Editing a helical minibinder against translation initiation factor IF-1

The target was translation initiation factor IF-1 from Rickettsia bellii, a small protein that helps bacterial ribosomes begin translation. Its site combined hydrophobic strand residues with loops bearing acidic, polar and nonpolar side chains.

Target sequence: MSKDDLIQFTGTVIELAPNATFRVKLENGHVIIAHTAGRMRKNRIRILLGDKVTVEMTPYDLTKGRVILRHQS

Starting binder, 75 residues: NNEIINLIKKIKKWRRIIKKLEKMYKKYKRLAARRKGPPSEDEITAELILMMLRAARRKLRALRRELRRARRAQQ

Folding the sequences together gives this model.
């Protein structure tokens, strides 16, 4: 999938899981499994429980996403 | 021109994505309507699909604007 096929949502990290995986609760209550984007890993951005994040999702898999931004505060 | 051709391809792709999301939305709305009581997993899924539809429709409108601009610049 190209970057043009990605849709962004805001959510809150509700669980930290192994291998840099997170459960993220979207604004509507839907929960996805997400990993950090390579850019965030390159910048060594740490994701913590309760963080607000922006995730990228595709319309082809509603259960998975990629964390691309950690919001401050 | 390659810019116009690429925009037309993206528009066709997003139209197909929107059609798929519309079918999925109807499915989960029907499943959710079969239940009484508090919001179900199907209702939560349907709401996500609607959020995705809104985003996809915004993307399609933006692509159509880009195509109009590219066609005008060619003239």

All structures and outcomes here were computed by a predictive model, and none was confirmed by experiment.

At the start, the binder's first helix placed K10, K13 and W14 by the target's acidic D4 and D5, and I17 and L21 against target P59. Its second helix laid L48, M51 and M52 over target F9, with M52 also reaching target I7, M57, P59 and L62. Each mutant was made from the best design so far and compared with it.

The first mutant, K10R, E47S and L48V, was predicted to be a neutral change and was set aside. Binder R10 preserved the salt bridge to target D4, and S47 gained a hydrogen bond to target N28. The shorter V48 still met target H30 and L62 but lost F9, so gains and losses may have cancelled.

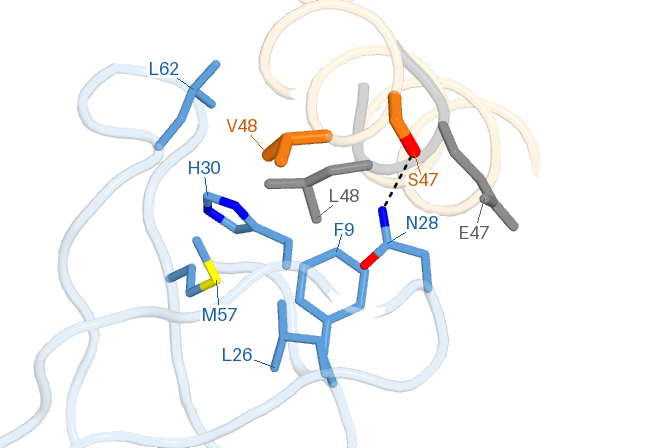
L48V and E47S near target F9, N28, H30 and L62, with old side chains gray, new ones orange and target residues blue. Each close-up shows one of several predicted models, with close polar atoms joined by dashes; a bond that most other predictions lack is treated as absent in the text.

The binder with K10I, I17T and I49V was comparable in predicted strength and was not kept. Isoleucine touched target D4 without the salt bridge, while the smaller T17 and V49 only grazed target P59 and L62, respectively. New contacts elsewhere, including binder K20 against target P59, may have compensated.

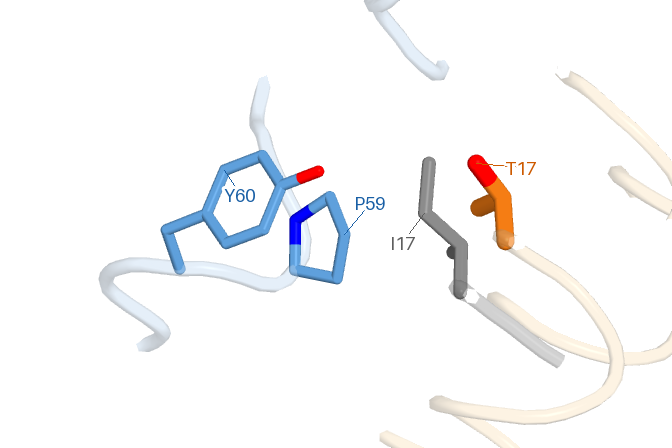
I17T beside target P59 and Y60.

Under K13R, K36P and E47S, predicted affinity rose slightly, and all three edits were carried forward. Binder R13 kept lysine's salt bridge to target D5, and P36 sat in a loop off the interface. Glutamate at binder position 47 had simply rested against target N28, whereas serine also hydrogen-bonded to it. That bond may have helped, although it had appeared in the neutral first mutant too.

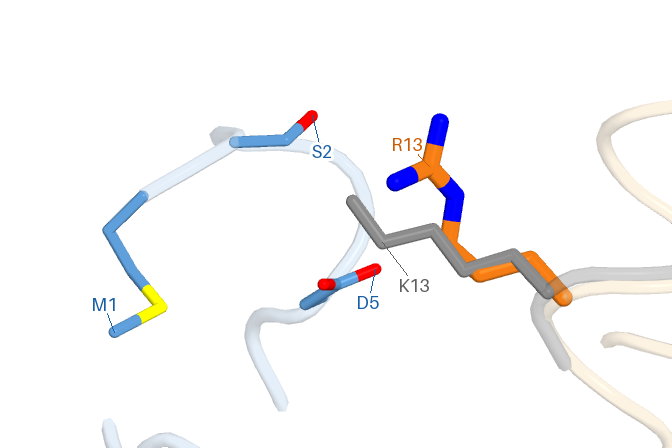
K13R beside target M1, S2 and D5.

The predicted change in binding for R13H, I17Q, T45S and M52R was a large decrease, and the mutant was dropped. It could not be placed reliably on the target, leaving its contacts unknown. Binder M52 had been nestled among hydrophobic target residues, where arginine's charge would be costly to bury. The edits also put at risk R13's salt bridge and I17's contact with target P59 and Y60.

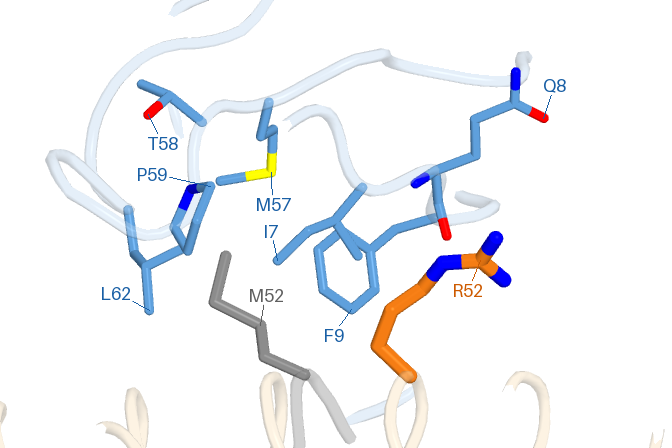
M52R among target I7, F9, M57, P59 and L62.

The mutant with N2P, K10R and L21Y was probably a setback in the predictions and was discarded. Binder R10 formed a salt bridge to target D4, which lysine now only brushed. Y21 added a hydrogen bond to the backbone of target P59, and P2 made no lasting contact. Meanwhile, binder I44 lost its hold on target N28 and H30, perhaps outweighing those gains.

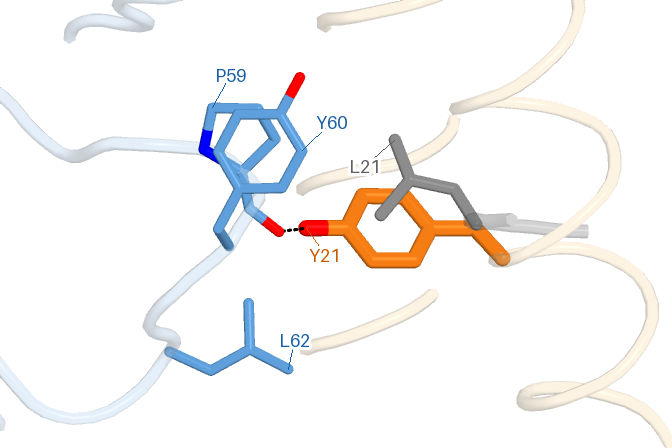
L21Y beside target P59, Y60 and L62.

The binder with E41Q, L48T and K59M was predicted to be slightly stronger and became the best design so far. On the second helix, threonine gave up leucine's contacts with target F9 and L62, stayed against H30 and hydrogen-bonded to N28. A small hydroxyl side chain plausibly suited this polar edge of the site. Neither companion edit made steady contact, but their effects were not separated from threonine's.

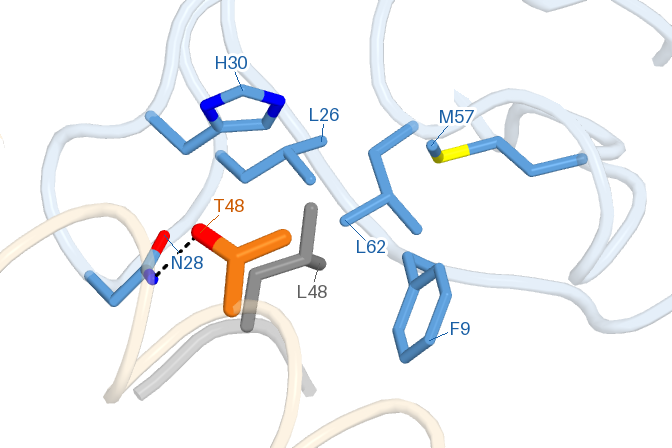
L48T near target F9, N28, H30 and L62.

Under K10R, K20H and T48M, predicted affinity held about steady, and the edits were left behind. Binder R10 engaged target D4 and D5, and H20 reached target Y60. Methionine exchanged the hydrogen bond to target N28 for broad contact with F9, L26, H30, M57 and L62. Touching more of the target thus brought no clear advantage.

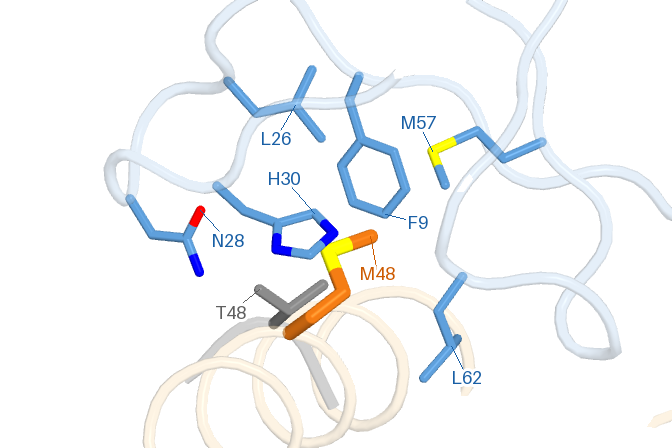
T48M among target F9, L26, N28, H30, M57 and L62.

For T48L, M51T and A56W, computed binding decreased, and the mutant was rejected. Binder W56 newly reached target D5, I7 and P59, but W14 lost target I7, and the shortened residue 51 nearly let go of target F9. The hydrogen bonds from binder positions 47 and 48 to target N28 also disappeared. The added bulk apparently could not make up for these losses.

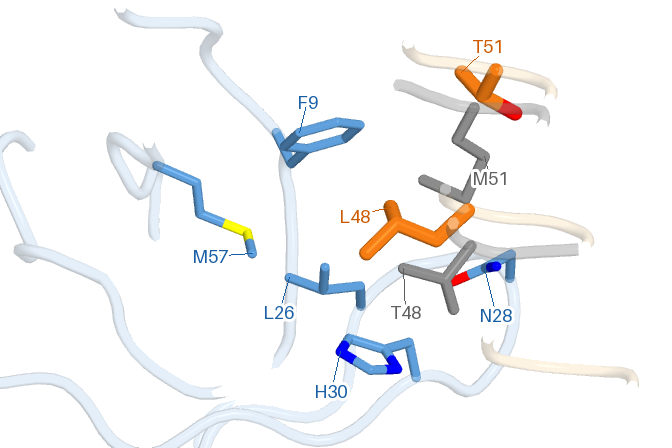
T48L and M51T near target F9, L26, N28 and H30.

Together, N6S, I8R, K10R and L21Y gave a slight predicted improvement and were kept. Binder positions 6 and 8 made no steady contact before or after. R10 formed a salt bridge and a hydrogen bond with target D4, while Y21 replaced leucine's packing against target P59 with a hydrogen bond to its backbone. K10R and L21Y had probably fared worse alongside N2P, so their value seemed to depend on the surrounding sequence.

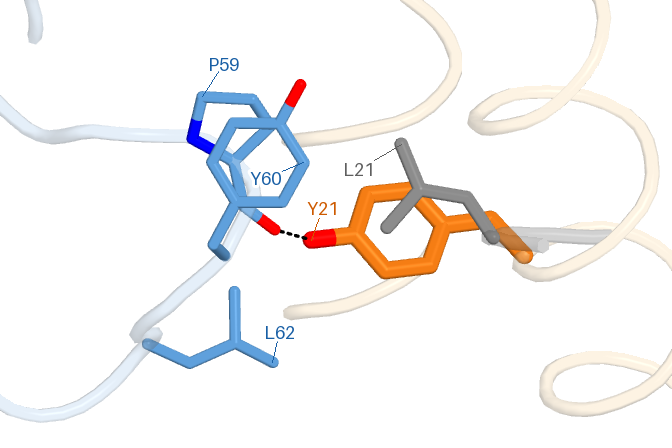
L21Y near target P59, Y60 and L62.

The binder with R10K, Y21W and I49W was predicted to be far weaker and was dropped. No trustworthy arrangement of the complex emerged. Tryptophan lacks the hydroxyl with which binder Y21 presumably bonded to target P59, and two large rings near target L62 may have crowded the interface. Losing binder R10 could also have contributed.

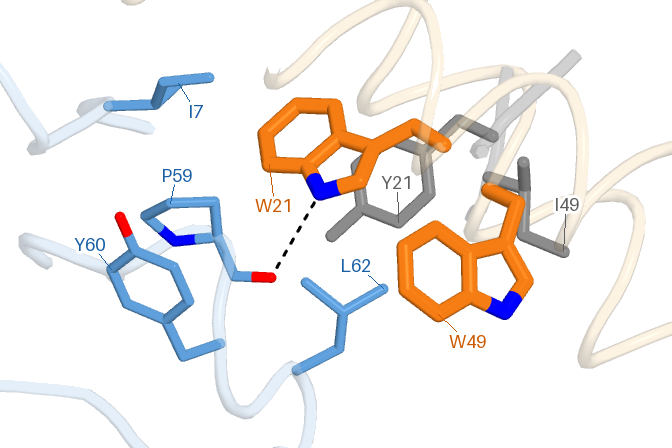
Y21W and I49W near target I7, P59, Y60 and L62.

Under I5R, I49S and Q74A, predicted affinity went up, making this mutant the best design so far. Binder I49 had only skimmed target L62, and none of the new side chains touched the target steadily. Binder Y21, however, now lay against target L62. A smaller residue 49 may have let the ring settle there, though the contacts offered no direct explanation.

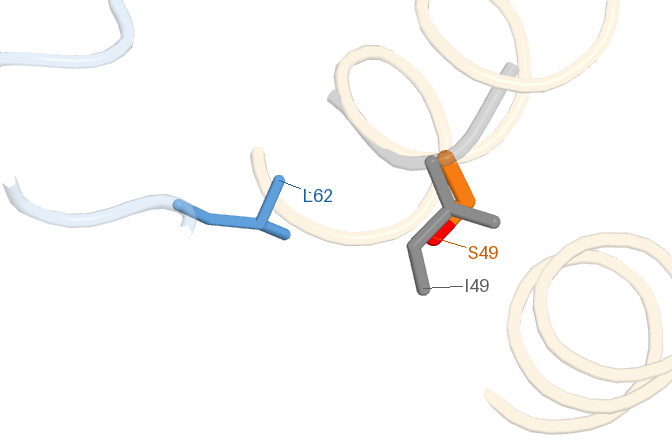
I49S beside target L62.

The modelled change in binding for R10K, P36A and T48L was a large decrease, so none was retained. Leucine reached target L62 but again forfeited threonine's hydrogen bond to target N28. Binder K10 touched target D4, which arginine had by then almost left, and W14 lost target P59. Removing the binder's proline may also have loosened its loop, but these modest contact changes did not explain so large a fall.

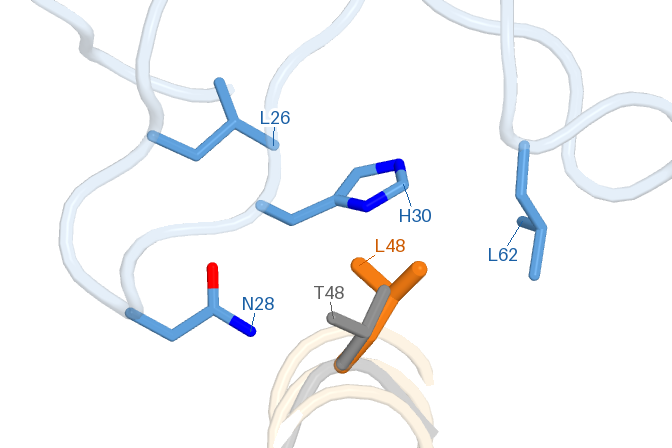
T48L near target L26, N28, H30 and L62.

The mutant with W14K, T48N and M52Y was a large predicted setback and was discarded. It had no dependable placement on the target. Lysine probably could not replace the broad ring of binder W14 against target D5, I7 and P59. A rigid tyrosine may have fitted poorly where flexible M52 had lain, and asparagine may have disturbed the bond to target N28.

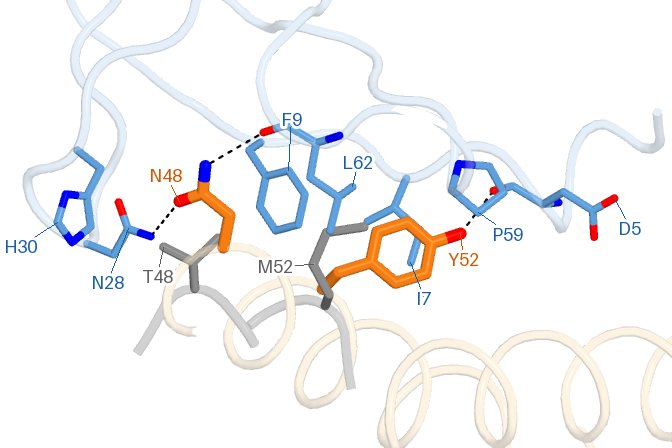
M52Y and T48N near target I7, F9, N28, H30, P59 and L62.

The binder with R15K, T45N and L50A was predicted to be comparable to the best design so far, which stayed in place. None of these positions made steady target contact before or after, consistent with the small effect, although binder M51 lost touch with target L26.

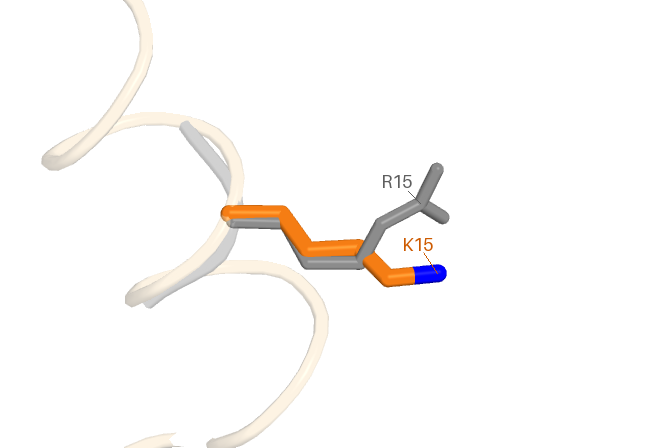
R15K on the binder, with no target residue close enough to draw.

The best design overall was the mutant that added I5R, I49S and Q74A, and it was predicted to bind far better than the start, with a moderately confident interface. It also carried N6S, I8R, K10R, K13R, L21Y, K36P, E41Q, E47S, L48T and K59M.

Final sequence: NNEIRSLRKRIKRWRRIIKKYEKMYKKYKRLAARRPGPPSQDEITASTSLMMLRAARRMLRALRRELRRARRAAQ

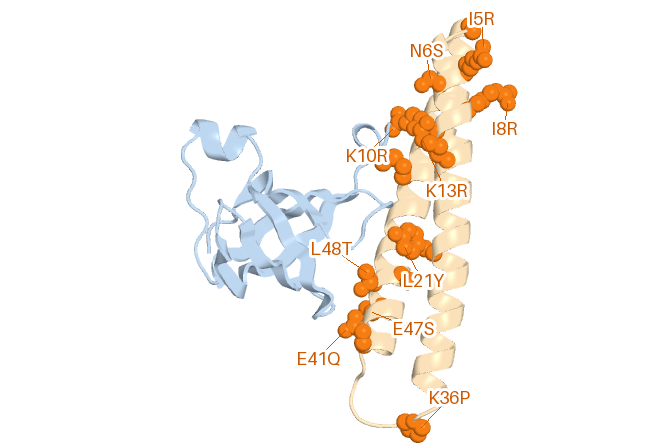
The final complex, with the target pale blue, the binder pale orange and side chains that differ from the start as orange spheres.

Against this target, the predictions favored a hydrophobic center with polar partners at its edges, though edits always came in groups and each preference is an inference. At the center, flexible binder M51 and M52 and small A55 covered the patch around target I7 and F9. On the first helix, aromatic W14 spanned target D5, I7 and P59, and nonpolar I17 met target P59 and Y60. At the edges, the favored binder offered positive R13 to target D5, the small hydroxyl residues S47 and T48 to target N28, I44 to target H30, and Y21 to target L62 and the backbone of P59.

The predictions also favored keeping binder position 49 small and retaining R10 and P36, despite their sparse contacts. They disfavored combinations that put a charge or a ring at binder position 52, removed W14, shortened M51, placed tryptophans at 21 and 49, or returned T48 to leucine.